# Mutating an antibody Fv against ribosomal protein uS9

Target, small ribosomal subunit protein uS9: MKKVNYFGTGRRKSSVARVILTNGTGKITINTRDFEKYLPLPATRLEMIQPLELTEKREVFDVSVNVNGGGLSAQAGAIRLGIARALIESIPELRAILKKSGLLTRDARCVERKKYGLKKARRAPQFSKR

Starting Fv, numbered sequentially along each chain: VH: QVQLQESGPGLVKPSETLSLTCTVSGFSISLLASHWVRQAPGKGLEWLGVIYDSGITKYNTPFTSRLTISVDTSKNQFSLKLSSVTAADTAVYYCARPSLEYEEHWGQGTLVTVSS VL: EIVLTQSPDFQSVTPKEKVTITCRASQSIDFYLHWYQQKPDQSPKLLIKHASLLASGIPSRFSGSGSGTDFTLTINSLEAEDAATYYCQQSRSSPRTFGQGTKLEIK

Predicted complex (target, then binder):
Amino acid sequence: MKKVNYFGTGRRKSSVARVILTNGTGKITINTRDFEKYLPLPATRLEMIQPLELTEKREVFDVSVNVNGGGLSAQAGAIRLGIARALIESIPELRAILKKSGLLTRDARCVERKKYGLKKARRAPQFSKR
Amino acid sequence: QVQLQESGPGLVKPSETLSLTCTVSGFSISLLASHWVRQAPGKGLEWLGVIYDSGITKYNTPFTSRLTISVDTSKNQFSLKLSSVTAADTAVYYCARPSLEYEEHWGQGTLVTVSS
Amino acid sequence: EIVLTQSPDFQSVTPKEKVTITCRASQSIDFYLHWYQQKPDQSPKLLIKHASLLASGIPSRFSGSGSGTDFTLTINSLEAEDAATYYCQQSRSSPRTFGQGTKLEIK
Repeated sequence: MKKVNYFGTGRRKSSVARVILTNGTGKITINTRDFEKYLPLPATRLEMIQPLELTEKREVFDVSVNVNGGGLSAQAGAIRLGIARALIESIPELRAILKKSGLLTRDARCVERKKYGLKKARRAPQFSKR
Repeated sequence: QVQLQESGPGLVKPSETLSLTCTVSGFSISLLASHWVRQAPGKGLEWLGVIYDSGITKYNTPFTSRLTISVDTSKNQFSLKLSSVTAADTAVYYCARPSLEYEEHWGQGTLVTVSS
Repeated sequence: EIVLTQSPDFQSVTPKEKVTITCRASQSIDFYLHWYQQKPDQSPKLLIKHASLLASGIPSRFSGSGSGTDFTLTINSLEAEDAATYYCQQSRSSPRTFGQGTKLEIK
């Protein structure tokens, strides 16, 4: 079986993520490290993989990421966008699903505001509660 | 609106094959995965298996030799076949599919009774 | 295979009180824990995805927390319509598995 790579680039603030998807079993590597070690907070990992969970591709693709710039939260947003774009390269019909969920925009706060009603974009006191 | 509806015989004889079809409307079955779940009367939920839009299937361990899940994209349907049934296979069978915005769509369920 | 154990199996609760249901996984499932509500003669309904994310259309009195092996579903002010059986489900590894269920009754 021949391996096919799908590519996506995502940006968030000063973070740039270059994502490669290949058919596999769901292994995720960021800057050569396991993604659970690179992003130790579960909430950040969940944010990053939303495109894979929404399309049920979490167990279908292996993900390889090179990311630089910004903090881990911004990097997770950049990776999320890169994954969404790579998924569309693999299956163009997923664009409608990912666009409707706001996963093709650089501003993660717009996605949360649209999904959970009107809030200020994740105020700091709300984050400190979790 | 996405809707799922199970259909098939409600009575199946022991040792025969249980066959059900889930008809999907409002969304293409060629995207996203499709699941089967069952519930014996008075019992809990049991996941049976999944077929992904790639055609890959995964089955719950006790069913790997008896269960086949397939898809017919031209009819926007996916199906379940469970061979060599016994009374233990009597249950309500549900089809289910994920959706956008953290929703899942489930059929209403269909009772299949295995009896002579 | 990952076993999910819910507690309690059954609970009779007064309206307006806080209800807590727990789910314990036999091994770490990170955040891959989902909660379902099932009323008599109805299909299961997704309440919480990924341990803590409220599904579309679900009242804010429902909340979920936890990660790893220990998870909690909370109903902050129980209403009569919440009488149902609640199931946790994990999707970390195949096969997907459900907990045994927790039946809530009003009174």

All structures here are predicted, and each outcome comes from comparing computed interfaces, with nothing measured.

## Trial 1

VH Y52E/D53F with VL F31L ranks lower than the starting design. Originally, VH Tyr52 hydrogen-bonds to target Glu59, VH Asp53 forms a salt bridge with target Lys57, and VL Phe31 rests against target Pro42, Arg45, Leu46 and Ile49. The variant cannot be placed reliably. An acid beside Glu59, a missing charge partner and a smaller hydrophobic group could each contribute.

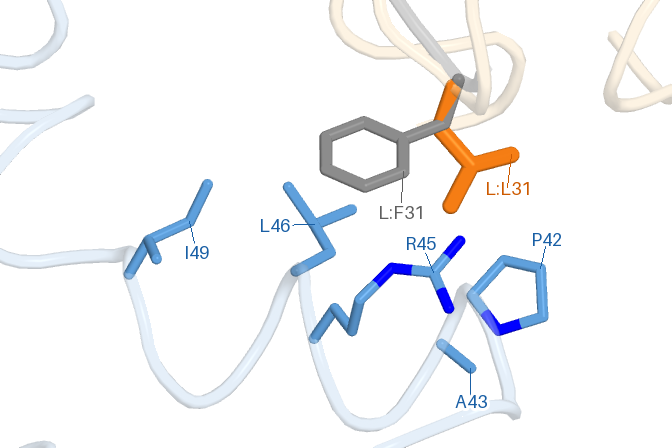
VL F31L, with the old side chain in gray, the new one in orange, and target Pro42, Arg45, Leu46 and Ile49 in blue. Dashes in these pictures mark polar contacts in a single prediction; the text goes by what most predictions agree on, which may be fewer bonds.

## Trial 2

With VH Y52K/Y102K and VL F31I, the modelled interface deteriorates sharply. Besides the rings at VH 52 and VL 31, this removes VH Tyr102, which hydrogen-bonds to target Gln50 and lies against Lys115. No dependable binding geometry emerges. Lost aromatic surface is a plausible cause, but the mutations cannot be judged separately.

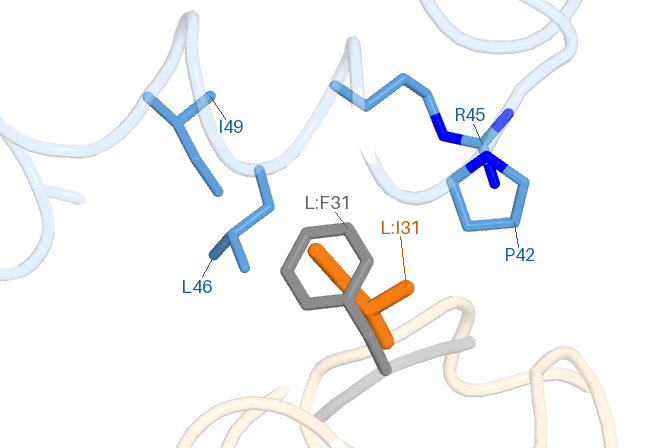
VL F31I beside target Pro42, Arg45, Leu46 and Ile49.

## Trial 3

VH H35K leaves predicted affinity about the same and is not kept. The histidine hydrogen-bonds to target Glu56, whereas the lysine finds no consistent partner despite its complementary charge. The Fv moves and VL Arg96 gains a salt bridge to target Glu59, which may offset the loss.

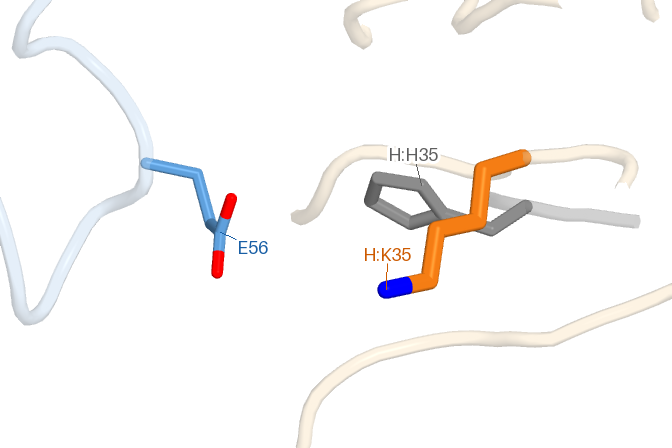
VH H35K with target Glu56.

## Trial 4

VL L53M ranks level with the starting design, which remains the running best. Leucine sits against target Leu46, and the more flexible methionine only grazes it. This hydrophobic contact seems to carry little weight.

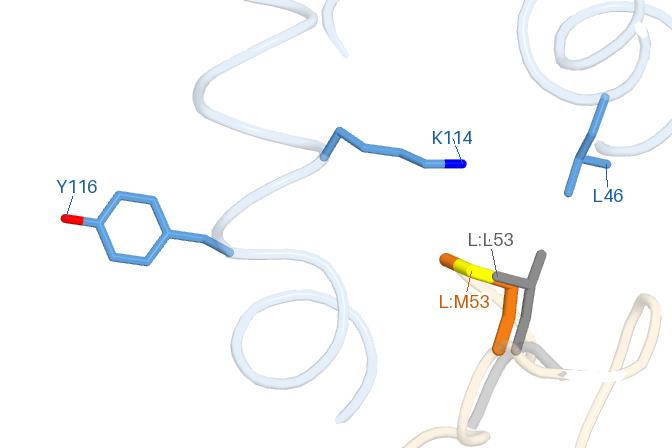
VL L53M with target Leu46, Lys114 and Tyr116.

## Trial 5

VH L100E is expected to enhance affinity and gives the new running best. The leucine, in CDR-H3, contacts target Leu54, Ile97 and Lys100. In a shifted pose, glutamate gives up Leu54, stays against Ile97 and Lys100, and adds a salt bridge to that lysine. An acid probably suits this spot because it complements the nearby positive charge while its carbon stem preserves some packing.

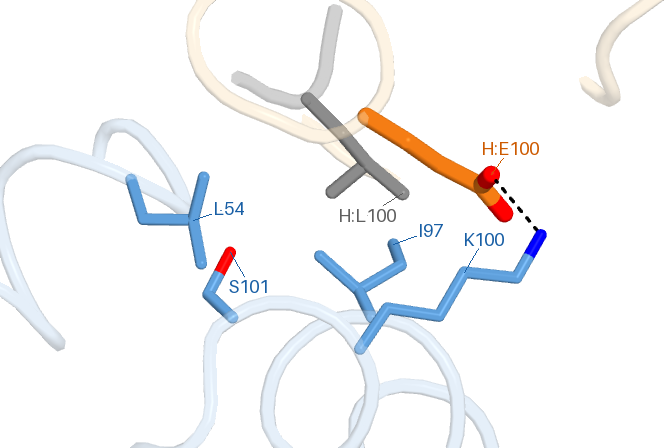
VH L100E among target Leu54, Ile97, Lys100 and Ser101.

## Trial 6

Predicted affinity is much lower after VH E101D, so the mutation is set aside. Glutamate makes only marginal contact with target Leu54, Lys100 and Ser101, while the shorter aspartate hydrogen-bonds to Ser101. These contacts do not explain the drop, which may reflect how the Fv repositions in this particular sequence background.

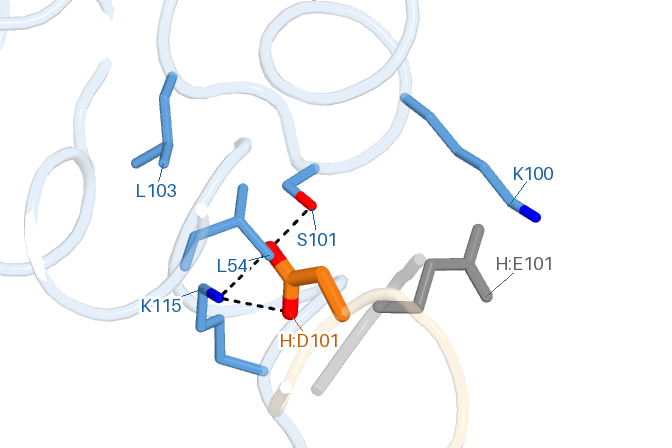
VH E101D with target Leu54, Lys100, Ser101, Leu103 and Lys115.

## Trial 7

VH L32N ranks far lower than the running best. The leucine, in CDR-H1, nestles against target Thr55 and Ile97, and with asparagine the complex has no trustworthy arrangement. The side chains are similar in size, suggesting that hydrophobic character is what matters: an amide is costly to bury without hydrogen-bond partners.

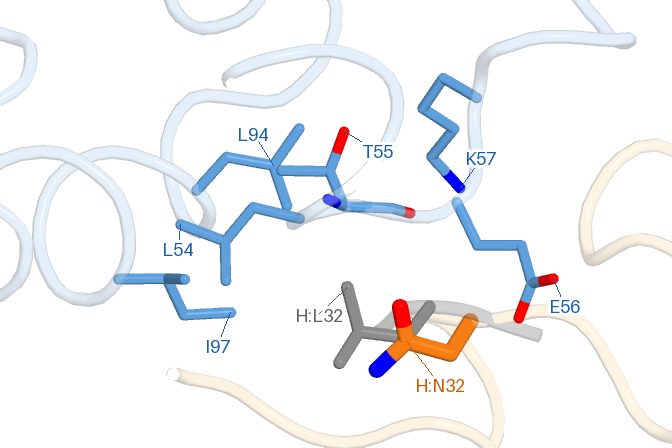
VH L32N near target Leu54, Thr55, Glu56, Lys57, Leu94 and Ile97.

## Trial 8

With VH P98N the modelled interface improves, and the mutation is carried forward. Proline simply lies against target Glu56, whereas asparagine hydrogen-bonds to it. Giving that acid a polar partner is a likely source of the gain, though the whole pose also adjusts. VH Leu31 reaches target Leu94, VH Leu32 reaches Glu56, and the salt bridge to target Lys100 passes from VH Glu100 to VH Glu101.

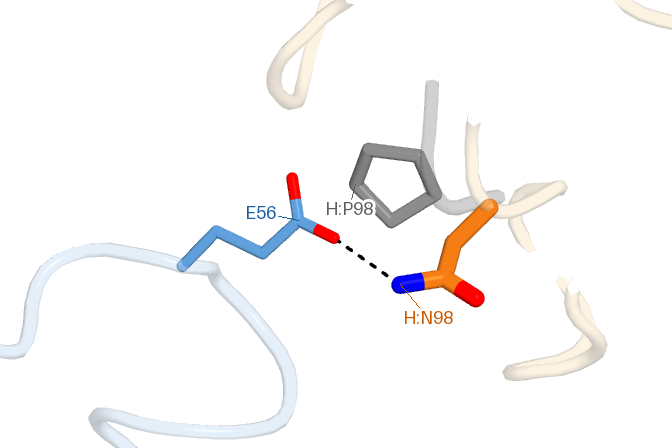
VH P98N with target Glu56.

## Trial 9

VH Y52F/E101D/Y102N ranks higher and becomes the running best. Without its hydroxyl, VH Phe52 loses the hydrogen bond to target Glu59 and only brushes Glu56, Glu59 and Val60. VH Asp101 trades the salt bridge to target Lys100 for a faint contact, and VH Asn102 lies against target Leu54 as the tyrosine does.

These local changes offer no clear explanation. The accompanying movement separates VL Arg92 from target Arg58, perhaps easing repulsion. No single mutation can be credited, but E101D, so costly in trial 6, is tolerated in this setting.

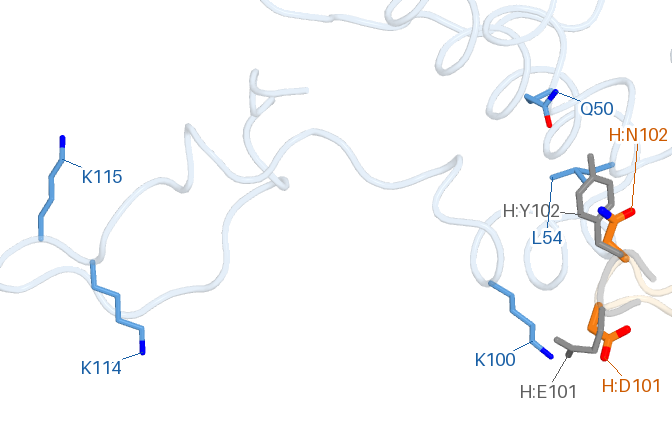
VH E101D/Y102N with target Gln50, Leu54, Lys100, Lys114 and Lys115.

## Trial 10

VH L31Q is expected to reduce affinity and is dropped. Leucine leans on target Glu93 and Leu94. Glutamine stays with Glu93 and hydrogen-bonds to its backbone, but leaves Leu94. The altered pose also adds a salt bridge from VH Asp101 to target Lys100, a hydrogen bond from VL Tyr32 to target Glu53, and packing of VL Leu53 against target Leu46. These apparently fail to make up for the leucine's fit.

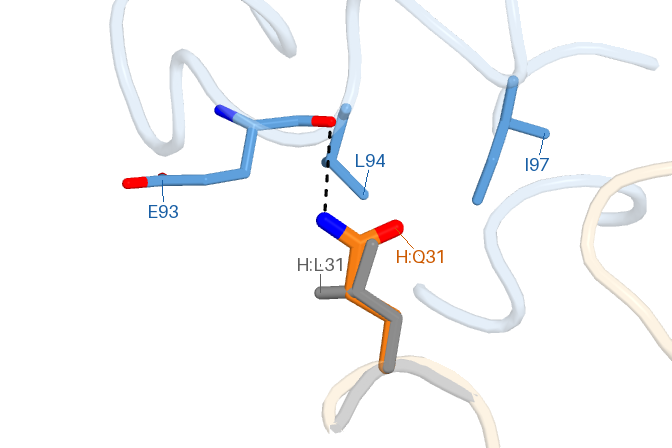
VH L31Q with target Glu93, Leu94 and Ile97, the old binder superimposed on the new pose.

## Trial 11

After VH L32E, the modelled interface deteriorates severely. The leucine now touches target Thr55, Glu56 and Ile97, while the variant's placement is too uncertain to read. A carboxylate here would probably sit between another acid and a hydrophobic side chain. Together with L32N, this points to a need for a nonpolar residue.

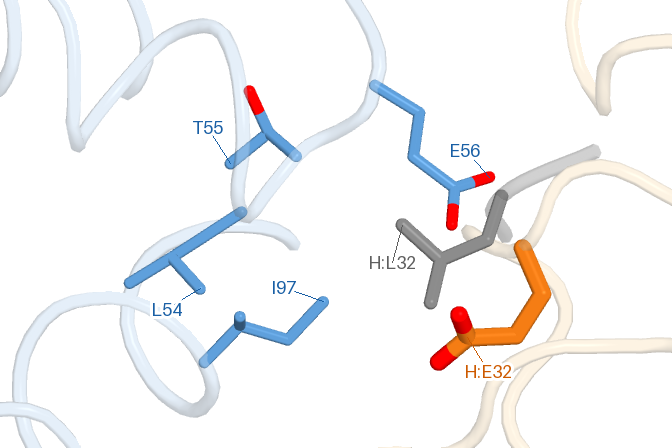
VH L32E with target Leu54, Thr55, Glu56 and Ile97, the variant superimposed on the earlier design's pose.

## Trial 12

For VH F52H/E100R with VL F31M, predicted affinity is lower, and the running best stands. VH His52 replaces glancing contacts with a hydrogen bond to the backbone of target Glu56 and packing against Val60. VH Arg100 nearly loses target Ile97 and reverses the charge near target Lys100.

VL Met31 keeps target Pro42 and Leu46 but not Arg45 or Ile49, and VL Tyr32 loses its hydrogen bond to target Arg58 while gaining packing elsewhere. The charge reversal and the missing VL ring are both plausible causes, though neither is isolated.

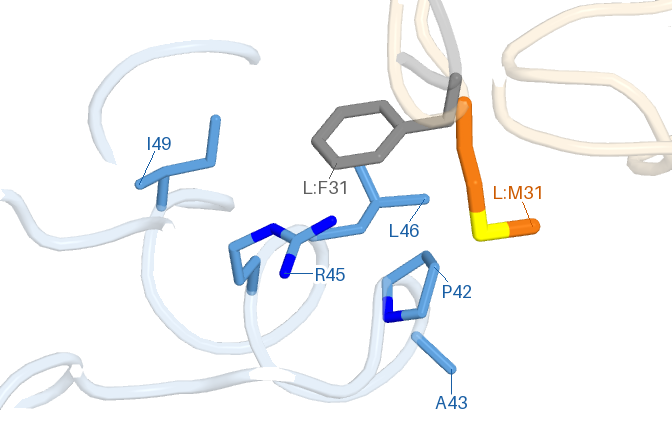
VL F31M beside target Pro42, Arg45, Leu46 and Ile49.

## Trial 13

VH E100D makes no appreciable difference to predicted affinity, so glutamate stays. Aspartate exchanges contact with target Ile97 for a salt bridge to Lys100, and VL Leu53 settles against target Leu46 as the Fv moves. The trade appears even, with either acid acceptable here.

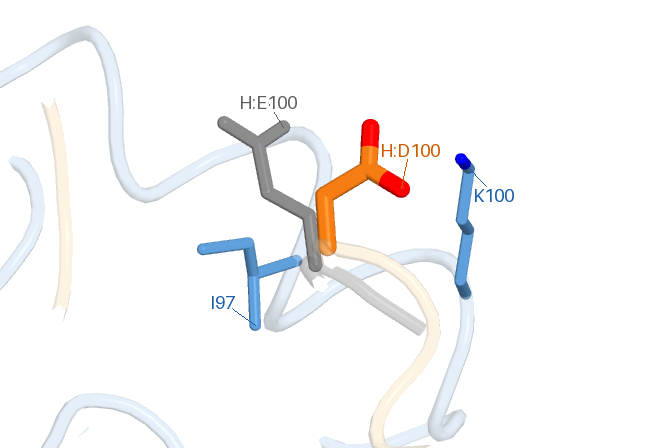
VH E100D with target Ile97 and Lys100, the old binder overlaid on the new pose.

## Trial 14

VH L31P ranks much lower than the running best. Proline retains target Glu93 and Leu94 and even adds Ile97, so its own contacts do not account for the result. However, the pose changes and neighboring VH Leu32 comes away from target Glu56. Proline's constrained backbone may distort CDR-H1.

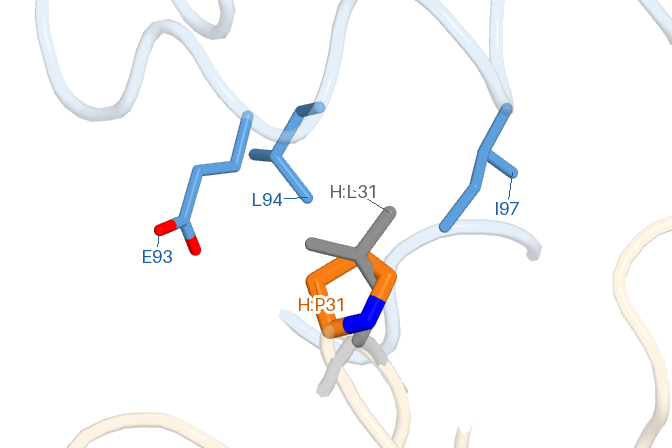
VH L31P with target Glu93, Leu94 and Ile97, the old binder overlaid on the new pose.

## Trial 15

VH L31K is expected to reduce affinity greatly. In the resulting pose, lysine loses target Leu94 and only skims Glu93, forming no salt bridge with it. Along with the glutamine and proline results, this suggests that the position needs hydrophobic packing from a residue that leaves the loop's shape intact.

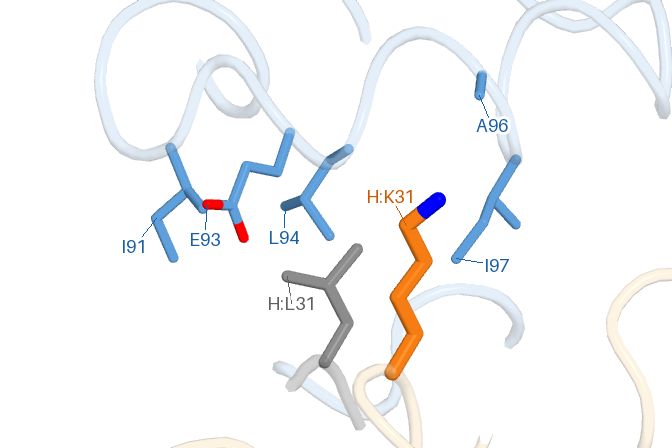
VH L31K near target Ile91, Glu93, Leu94, Ala96 and Ile97.

## Trial 16

With VH S99D, predicted affinity is higher, and the mutation joins the running best. Neither serine nor aspartate holds a lasting contact with the target, so the effect is probably indirect, perhaps through the shape or charge of CDR-H3. As the Fv resettles, VH Ile56 meets target Val60 and VH Asp101 forms a salt bridge with target Lys100. Target Arg58 exchanges its hydrogen bond with VL Tyr32 for a backbone hydrogen bond with VL Ser91.

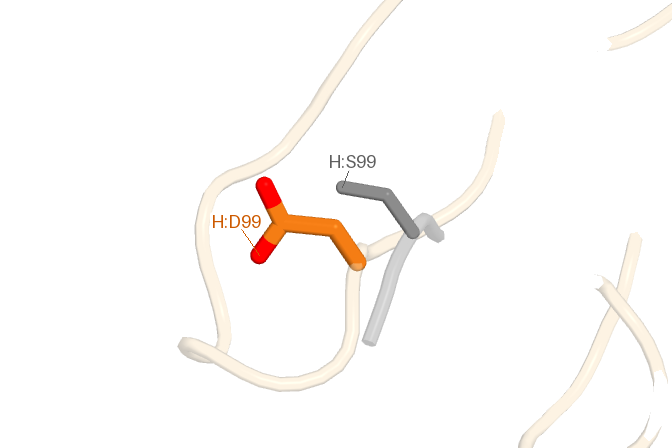
VH S99D, with no target residue near enough to draw.

## Trial 17

VH N102F with VL F31Y/Y32E ranks far lower and is discarded. VH Phe102 keeps target Leu54 and adds Ile97, but lacks the asparagine's hydrogen bond to the Leu54 backbone. VL Tyr31 loses target Arg45 and Ile49. VL Glu32 replaces a ring lying against target Glu53 and Arg58 with a negative charge close to Glu53.

The displaced Fv also loses the contacts of VH Leu31 with target Leu94, VH Ile56 with target Val60, and VL Ser91 with target Arg58. Repulsion is a likely contributor, but any of the mutations may share the cost.

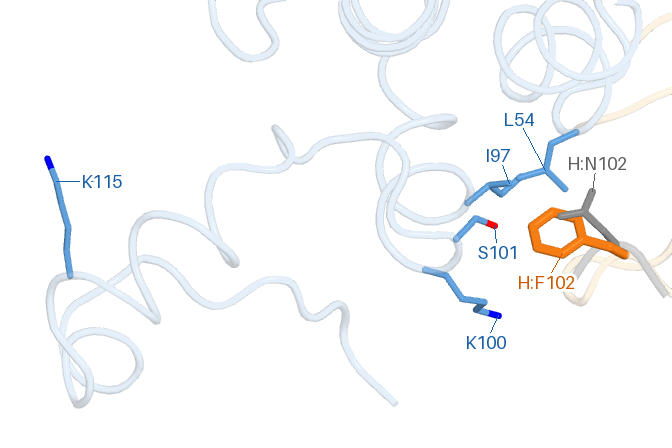
VH N102F with target Leu54, Ile97, Lys100, Ser101 and Lys115.

## Final design

The overall best is the design from trial 16, carrying VH Y52F/P98N/S99D/L100E/E101D/Y102N and an unchanged VL. It ranks far higher than the start, and its interface is predicted with confidence.

Final sequence: VH: QVQLQESGPGLVKPSETLSLTCTVSGFSISLLASHWVRQAPGKGLEWLGVIFDSGITKYNTPFTSRLTISVDTSKNQFSLKLSSVTAADTAVYYCARNDEDNEEHWGQGTLVTVSS VL: EIVLTQSPDFQSVTPKEKVTITCRASQSIDFYLHWYQQKPDQSPKLLIKHASLLASGIPSRFSGSGSGTDFTLTINSLEAEDAATYYCQQSRSSPRTFGQGTKLEIK

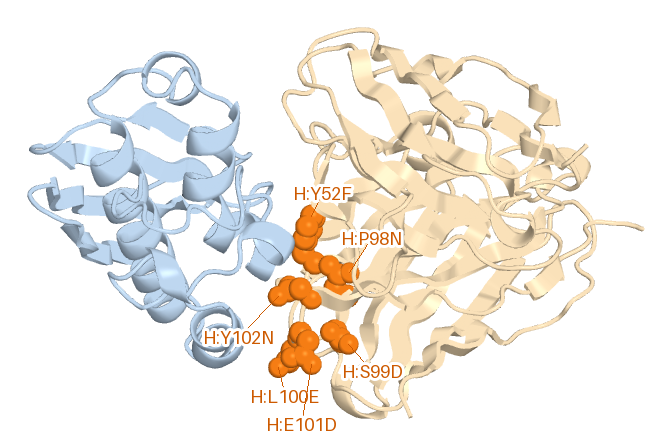
The whole final complex, with the target in pale blue, the binder in pale orange, and side chains that differ from the start as orange spheres.

## What this target wants from a binder

The predictions favor leucines at VH 31 and 32, covering target Glu93, Leu94, Ile97, Thr55 and Glu56. In CDR-H3 they favor polar and acidic residues: asparagine at VH 98 to hydrogen-bond to target Glu56, and acids at VH 99 to 101. Of these, Glu100 lies against target Ile97, Asp101 pairs with target Lys100, and Asp99 seems to act indirectly. VH Asn102 bonds to the backbone of target Leu54 and VH Phe52 covers target Glu59 and Val60, although neither is tested alone.

On VL, the preferred designs keep Phe31 against the target helix spanning Pro42 to Ile49, and Tyr32 against target Glu53 and Arg58, with support coming only from combined mutations. Salt bridges complete the modelled interface, linking VH Asp53 to target Lys57, VH Lys58 and VL Arg96 to target Glu59, VL Asp30 to target Arg45, and VL Arg92 to target Glu36.

The predictions argue most clearly against polar or charged residues at VH 31 and 32, and against proline at VH 31. More tentatively, they disfavor acids facing target Glu53 or Glu59, a positive charge at VH 100, and replacing VL Phe31. An added hydrogen bond or salt bridge does not by itself ensure higher predicted affinity, especially when it costs existing packing.